This problem set concerns a circadian clock protein of the KaiB family, a group known for its part in the cyanobacterial clock. The binder is an antibody Fv, written H: for the heavy chain and L: for the light chain; residues without a prefix belong to the target. Numbering runs sequentially along each chain.

Target: MSNPQAGEEIWVFLLYVAGNSRRSVRANESLRKICDEYLRGRYTIEVIDLLEHPELAAREQIVAIPTLVRQLPLPVRKVIGDLSCEERVLAGLDLALPRCVTVSG

Starting design: VH: QVQLVQSGAEVVKPGASVKVSCKASGYYIGYKYMHWVRQAPGQGLEWIGSIDPSSGKTNYAQKFQGRATLTVDTSISTAYMELSRLRSDDTAVYYCTRPYNGISGTLDVWGKGTTVTVSS VL: DIVMTQTPLSLSVTPGQPASISCKSSQSLLYPLGVNLLSWYLQKPGQSPQSLIYKASNRASGVPDRFSGSGSGTDFTLKISRVEAEDVGVYYCGQTLNNRATFGSGTKVEIK

The site poses a mixed chemical problem. Its strands offer nonpolar side chains such as V12, V17, I45 and V47, but charged neighbors sit close by: E46 and E52 are acidic, R32 is basic. Exposed backbone at G19 and V47 also offers hydrogen-bonding groups. A binder has to cover the greasy parts without leaving the charged and polar ones unanswered. The structures here are computed, and so are the outcomes: a structure prediction model's own judgment of the interface stands in for any laboratory test. Each candidate is compared with the reference, the best design so far.

## Candidate 1

Problem: H:Y27 lies in CDR-H1 and L:L97 in CDR-L3, each only grazing the target. What does the edit H:Y27->W/L:L97->I do?

Solution: Predicted affinity is essentially unchanged, and the reference stays. H:W27 still makes only slight contact with E52, much as H:Y27 does. L:I97 now packs against N3, which L:L97 merely grazes. Both edits swap like for like, aromatic for aromatic and aliphatic for aliphatic, which may be why little moves.

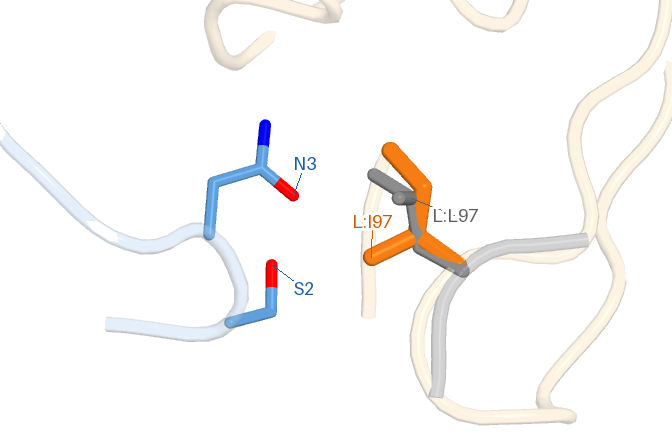
L:L97->I near the target's S2 and N3, with the old side chain gray, the new one orange and the target's residues blue. In every panel, a dashed line is a polar contact in that particular model; the text follows the consensus of the predictions, so the two can differ.

## Candidate 2

Problem: H:K32, in CDR-H1, has a faint contact with V47. What if the edit is H:K32->Y, trading a positive charge for an aromatic ring?

Solution: The design is more likely to bind, by the model, and becomes the new reference. The contacts at position 32 don't explain it, since H:Y32 has no steady target contact here. The gain appears elsewhere: H:Y100 now packs on E46 and hydrogen-bonds to it, while H:Y31 gives up its packing on G19.

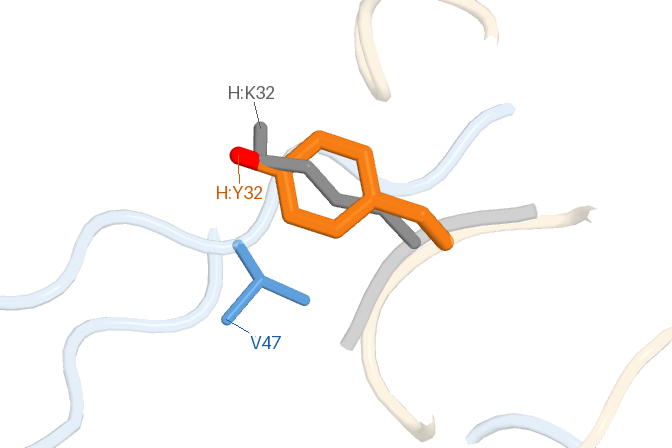
H:K32->Y, shown with the target's V47.

## Candidate 3

Problem: H:I103 and H:T106 sit in CDR-H3. The first lightly touches T44; the second has no steady contact. What follows from H:I103->L/H:T106->R?

Solution: Predicted affinity is lower, so the reference is kept. H:L103 does pack on T44, and H:R106 still reaches nothing steadily. Meanwhile H:Y100 loses both its packing and its hydrogen bond at E46, and the salt bridge from H:D52 to R32 disappears. One added nonpolar contact probably doesn't repay those polar losses.

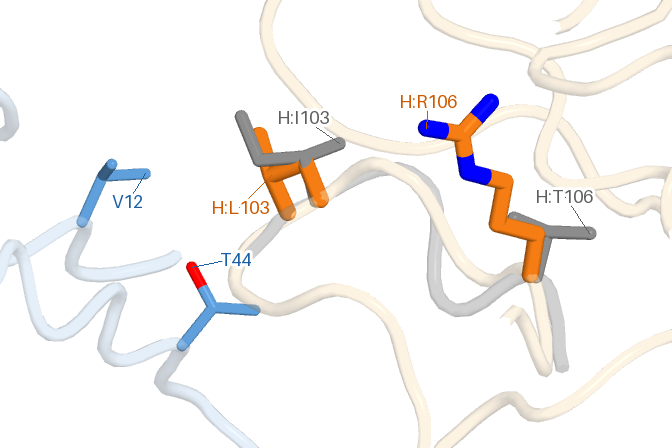
H:I103->L/H:T106->R, with the target's V12 and T44.

## Candidate 4

Problem: Two CDR-H1 tyrosines, H:Y28 and H:Y31, lie against the target. Can arginine replace both, as H:Y28->R/H:Y31->R?

Solution: By the model, this candidate is far less likely to bind, and the reference stands. In the reference, H:Y28 packs on N20 and V25. H:Y31 packs on V17, N28 and V47, its side chain hydrogen-bonds to the backbone of G19, and its own backbone bonds to R32. The model gives no trustworthy placement for the arginines. Charge replacing aromatic surface beside valines is a likely cost, though the pair can't be separated.

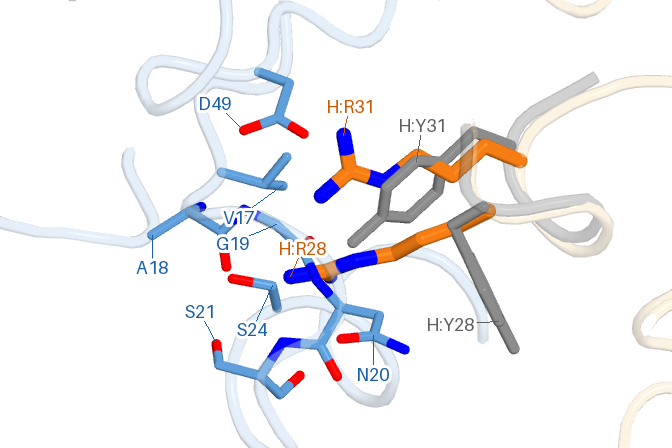
H:Y28->R/H:Y31->R laid onto the earlier design's pose, near the target's V17, G19, N20 and S24.

## Candidate 5

Problem: H:K57 in CDR-H2 forms a salt bridge with D36, and H:Y100 in CDR-H3 packs on and hydrogen-bonds to E46. How does H:K57->H/H:Y100->N fare?

Solution: It fares worse: predicted affinity drops, and the reference is unchanged. Neither H:H57 nor H:N100 keeps a steady target contact, so both the salt bridge and the E46 contacts are gone. Asparagine is smaller than tyrosine and has no ring, which may explain the lost packing. How much each edit costs is unknown.

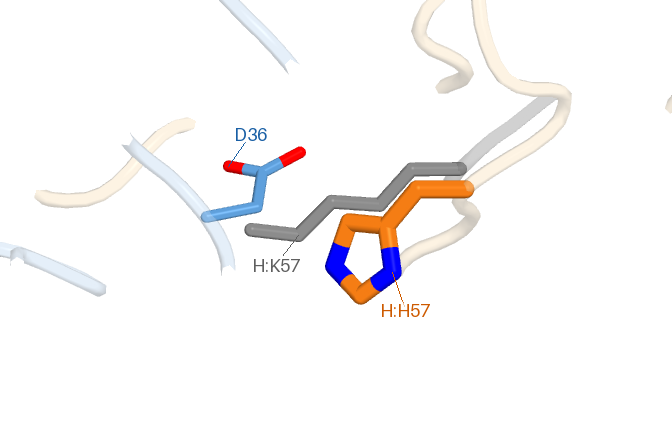
H:K57->H, shown with the target's D36.

## Candidate 6

Problem: H:S54 in CDR-H2 brushes N28, E29 and R32. H:N101 in CDR-H3 packs on E46 and V47, and its side chain hydrogen-bonds to the backbone of V47. What does H:S54->R/H:N101->V change?

Solution: A great deal, for the worse: predicted affinity is much lower, and the reference remains. The new side chains have no reliable modelled position, so their contacts can't be read. Valine's side chain cannot hydrogen-bond as asparagine's does, a plausible part of the loss, but the arginine edit came along with it.

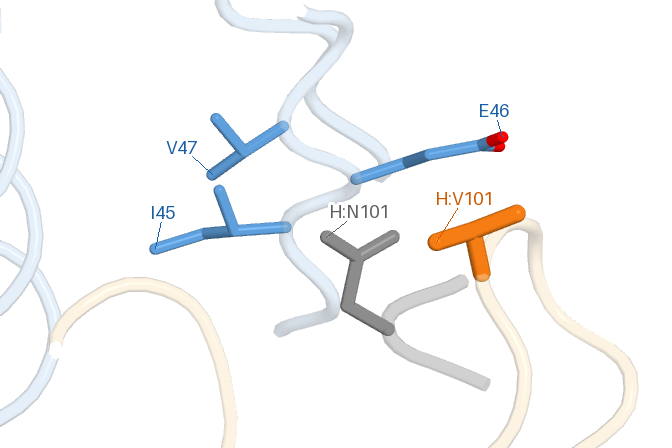
H:N101->V laid onto the earlier design's pose, with the target's I45, E46 and V47.

## Candidate 7

Problem: H:D52 in CDR-H2 makes a salt bridge with R32 but also sits near D36, a like charge. L:N98 in CDR-L3 hydrogen-bonds to the backbone of S2. What comes of H:D52->G/L:N98->R?

Solution: The model rates binding far less likely, and the reference holds. It offers no dependable arrangement for either new residue. Glycine has no side chain with which to answer R32, so losing that salt bridge may contribute. The light-chain edit could matter as much; nothing here separates them.

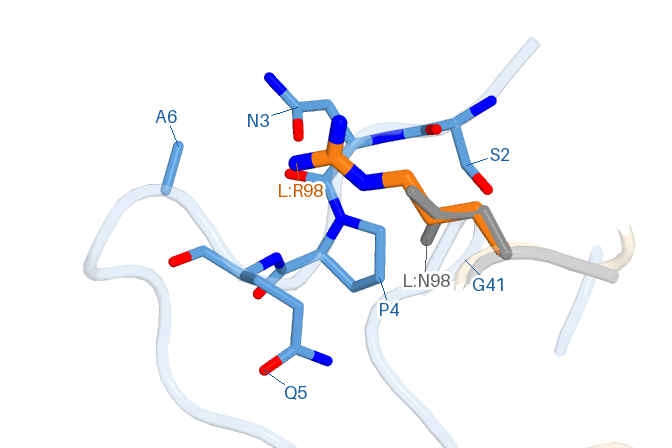
L:N98->R laid onto the earlier design's pose, near the target's S2, N3 and P4.

## Candidate 8

Problem: H:K57 pairs with D36, and L:Y31 in CDR-L1 packs on I10. Would H:K57->Y/L:Y31->L serve as well?

Solution: No; predicted affinity falls sharply, leaving the reference in place. With the new interface poorly resolved, only the old contacts can be discussed. Tyrosine lacks lysine's positive charge and so can't form the salt bridge to D36, which may be one cost. The share due to L:L31 is unknown.

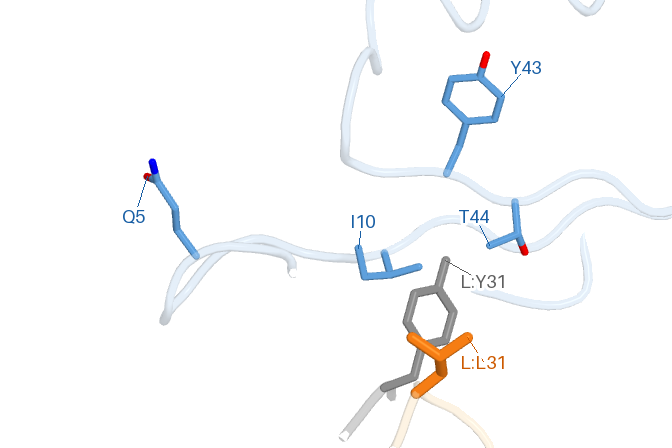
L:Y31->L, with the target's I10, Y43 and T44.

## Candidate 9

Problem: H:M34 in CDR-H1 and H:P99 in CDR-H3 have no steady target contact. Can H:M34->I/H:P99->A matter at all?

Solution: Predicted affinity is higher, and this design becomes the reference. The edited residues still touch nothing steadily, so any effect is presumably indirect. Elsewhere, H:V2 packs on E52, H:Y31 regains packing on G19, and the side chain of H:Y32 hydrogen-bonds to the backbone of V47. Against that, H:D52 loses its salt bridge with R32, along with its closeness to D36, and L:Y31 no longer packs on I10. The contacts don't show which edit is responsible.

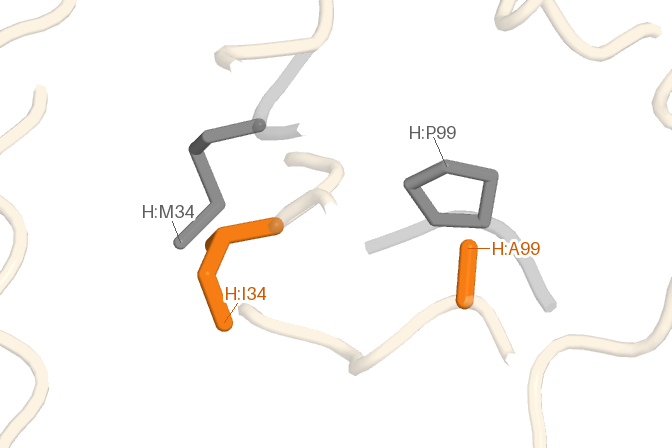
H:M34->I/H:P99->A, with no target residue close enough to be drawn.

## Candidate 10

Problem: H:Y31 packs on V17, G19, N28 and V47, while H:I103 only skims V12, L14 and E46. What happens with H:Y31->K/H:I103->M?

Solution: This candidate is much less likely to bind, by the model; the reference is retained. No confident contacts can be assigned to H:K31 or H:M103. Lysine brings a charge and no ring to a spot lined partly by valines, a likely mismatch. Methionine's contribution can't be isolated.

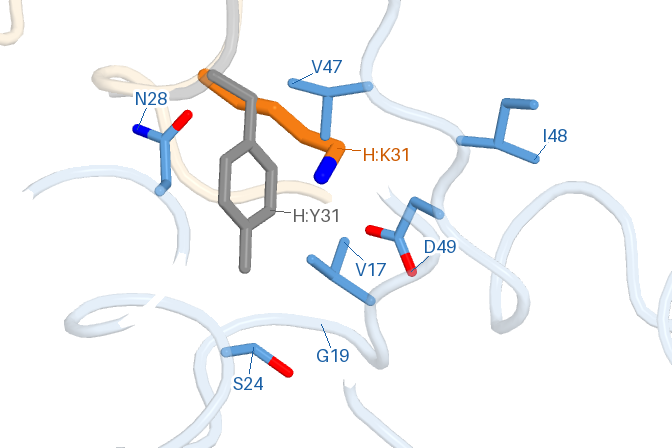
H:Y31->K laid onto the earlier design's pose, near the target's V17, G19, N28 and V47.

## Candidate 11

Problem: H:Y28 packs on N20 and V25. What if the ring becomes smaller and more polar, as H:Y28->H?

Solution: Predicted affinity barely moves, so the reference stays. H:H28 keeps the packing on V25 and replaces the packing on N20 with a hydrogen bond. Histidine is also aromatic, which may be why the exchange is tolerated. Separately, H:D108 comes close to E52, a pairing of like charges.

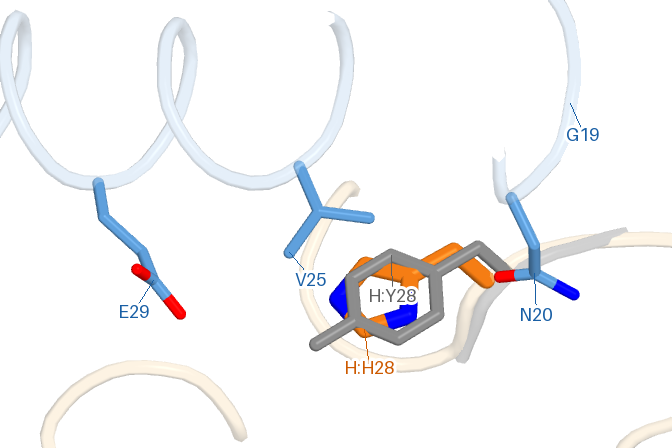
H:Y28->H, with the target's G19, N20, V25 and E29.

## Candidate 12

Problem: What does H:Y31->E, made alone, reveal about this CDR-H1 position?

Solution: Predicted affinity is far lower, and the reference is kept. The tyrosine's packing on V17, G19, N28 and V47 and its side-chain bond to the G19 backbone have no trusted replacement in the model. An acidic side chain without a ring probably suits the valines poorly. Because nothing else changes, the loss belongs to this edit.

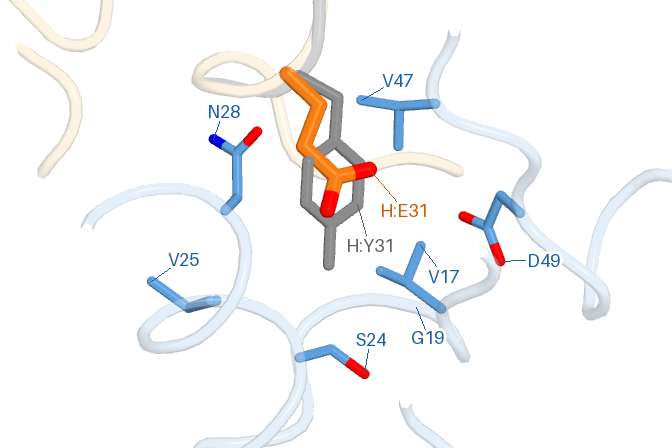
H:Y31->E laid onto the earlier design's pose, near the target's V17, G19, N28 and V47.

## Candidate 13

Problem: H:I103->L/H:T106->R returns, now on a reference that carries H:Y32, H:I34 and H:A99. Does the altered background matter?

Solution: It does: this time the design is more likely to bind, by the model, and it becomes the reference. H:L103 packs on both V12 and T44, a nonpolar match at least in part. H:R106 still has no steady contact. H:D52 regains its salt bridge with R32, the side chain of H:N101 bonds to the V47 backbone, and H:G102 pairs backbone to backbone with I45. Only H:S104's hydrogen bond to E46 is lost. The same pair had lowered the prediction on the earlier background, so its value depends on context.

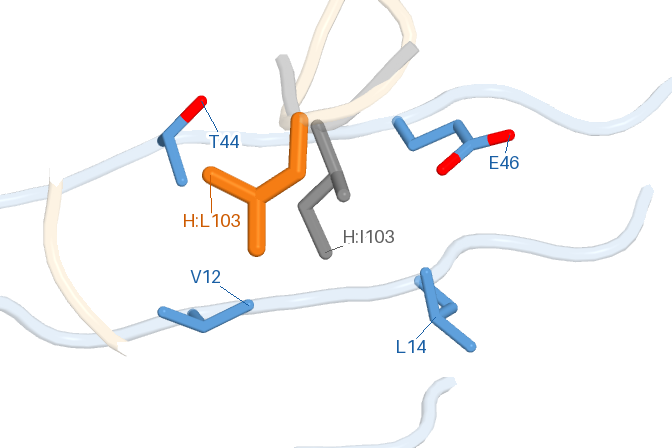
H:I103->L, with the target's V12, L14, T44 and E46.

## Candidate 14

Problem: In CDR-H3, H:L103 packs on V12 and T44 beside H:S104, which barely meets E46. What about H:L103->I/H:S104->F?

Solution: Predicted affinity is lower, and the reference stays. H:I103 loses steady contact, while H:F104 packs on E46. The H:D52 salt bridge with R32 also vanishes, and H:D108 moves near the like-charged E52. A nonpolar ring against an acidic residue is probably a weak trade, though the two edits can't be told apart.

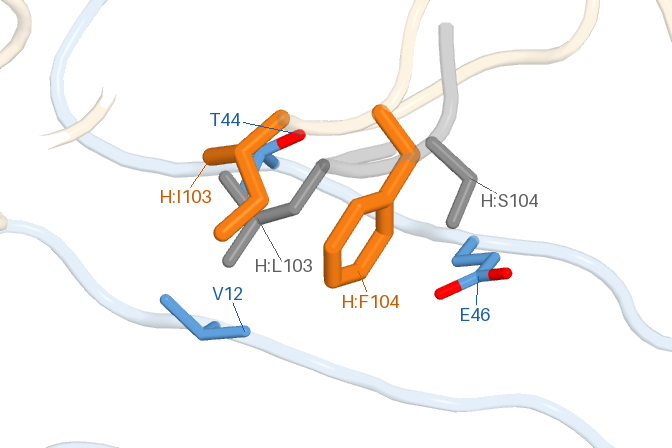
H:L103->I/H:S104->F, with the target's V12, T44 and E46.

## Candidate 15

Problem: H:Y27 lightly touches E52; H:Y31 packs on V17, G19, S24, N28 and V47. Does H:Y27->R/H:Y31->L keep what matters?

Solution: The model says not: binding is far less likely, and the reference is unchanged. It finds no credible fit for either new side chain. Leucine is nonpolar but can't make tyrosine's side-chain hydrogen bond to the G19 backbone, a possible reason. The arginine's part remains open.

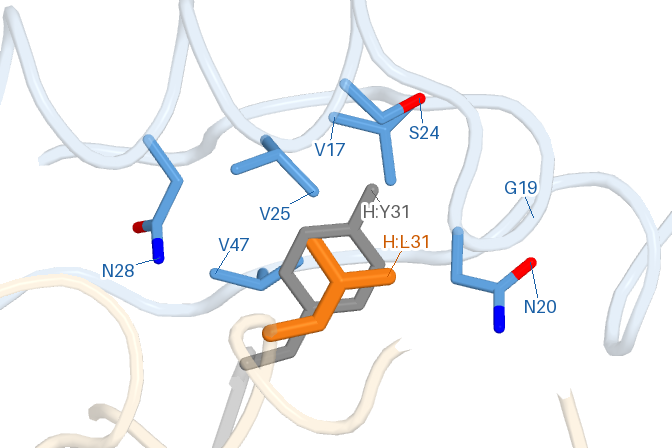
H:Y31->L, with the target's V17, G19, S24, N28 and V47.

## The final design

The design from candidate 13 is the overall best, with predicted affinity much higher than the start. It carries H:K32->Y/H:M34->I/H:P99->A/H:I103->L/H:T106->R.

Final design: VH: QVQLVQSGAEVVKPGASVKVSCKASGYYIGYYYIHWVRQAPGQGLEWIGSIDPSSGKTNYAQKFQGRATLTVDTSISTAYMELSRLRSDDTAVYYCTRAYNGLSGRLDVWGKGTTVTVSS VL: DIVMTQTPLSLSVTPGQPASISCKSSQSLLYPLGVNLLSWYLQKPGQSPQSLIYKASNRASGVPDRFSGSGSGTDFTLKISRVEAEDVGVYYCGQTLNNRATFGSGTKVEIK

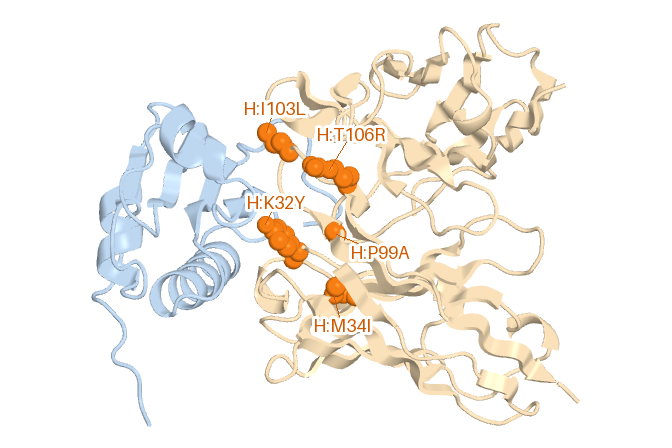
The whole final complex, target pale blue and binder pale orange, with the side chains that differ from the start as orange spheres.

## What this target wants from a binder

The predictions favor a heavy chain that carries most of the interface. Tyrosine at H:31 is the clearest preference: arginine, lysine, glutamate and leucine all coincide with large losses, and glutamate does so alone. It combines a ring for V17 and V47 with a polar group for the G19 backbone. At H:28 an aromatic residue suits N20 and V25, and histidine serves about as well as tyrosine. At H:32, tyrosine is favored over lysine.

In CDR-H3, the predictions favor polar side chains that can also pack at H:100 and H:101, facing E46 and the V47 backbone. Leucine at H:103 suits V12 and T44, but only on the later background. An acid at H:52 can answer R32, yet one improved design lacked that salt bridge, so it seems helpful rather than essential. Lysine at H:57 is a tentative choice, since both replacements came with other edits and its bridge to D36 is absent from the final interface.

The light chain adds smaller contacts: L:Y31 on T44, L:P32 on I10, L:L33 on L72 and L:N98 on S2. Changes at L:31 and L:98 accompanied large losses, but never alone.

What the predictions advise against is charge at H:31 and, more tentatively, a bulky nonpolar ring at H:104 against E46. They also suggest retesting paired edits singly, and again whenever the background changes.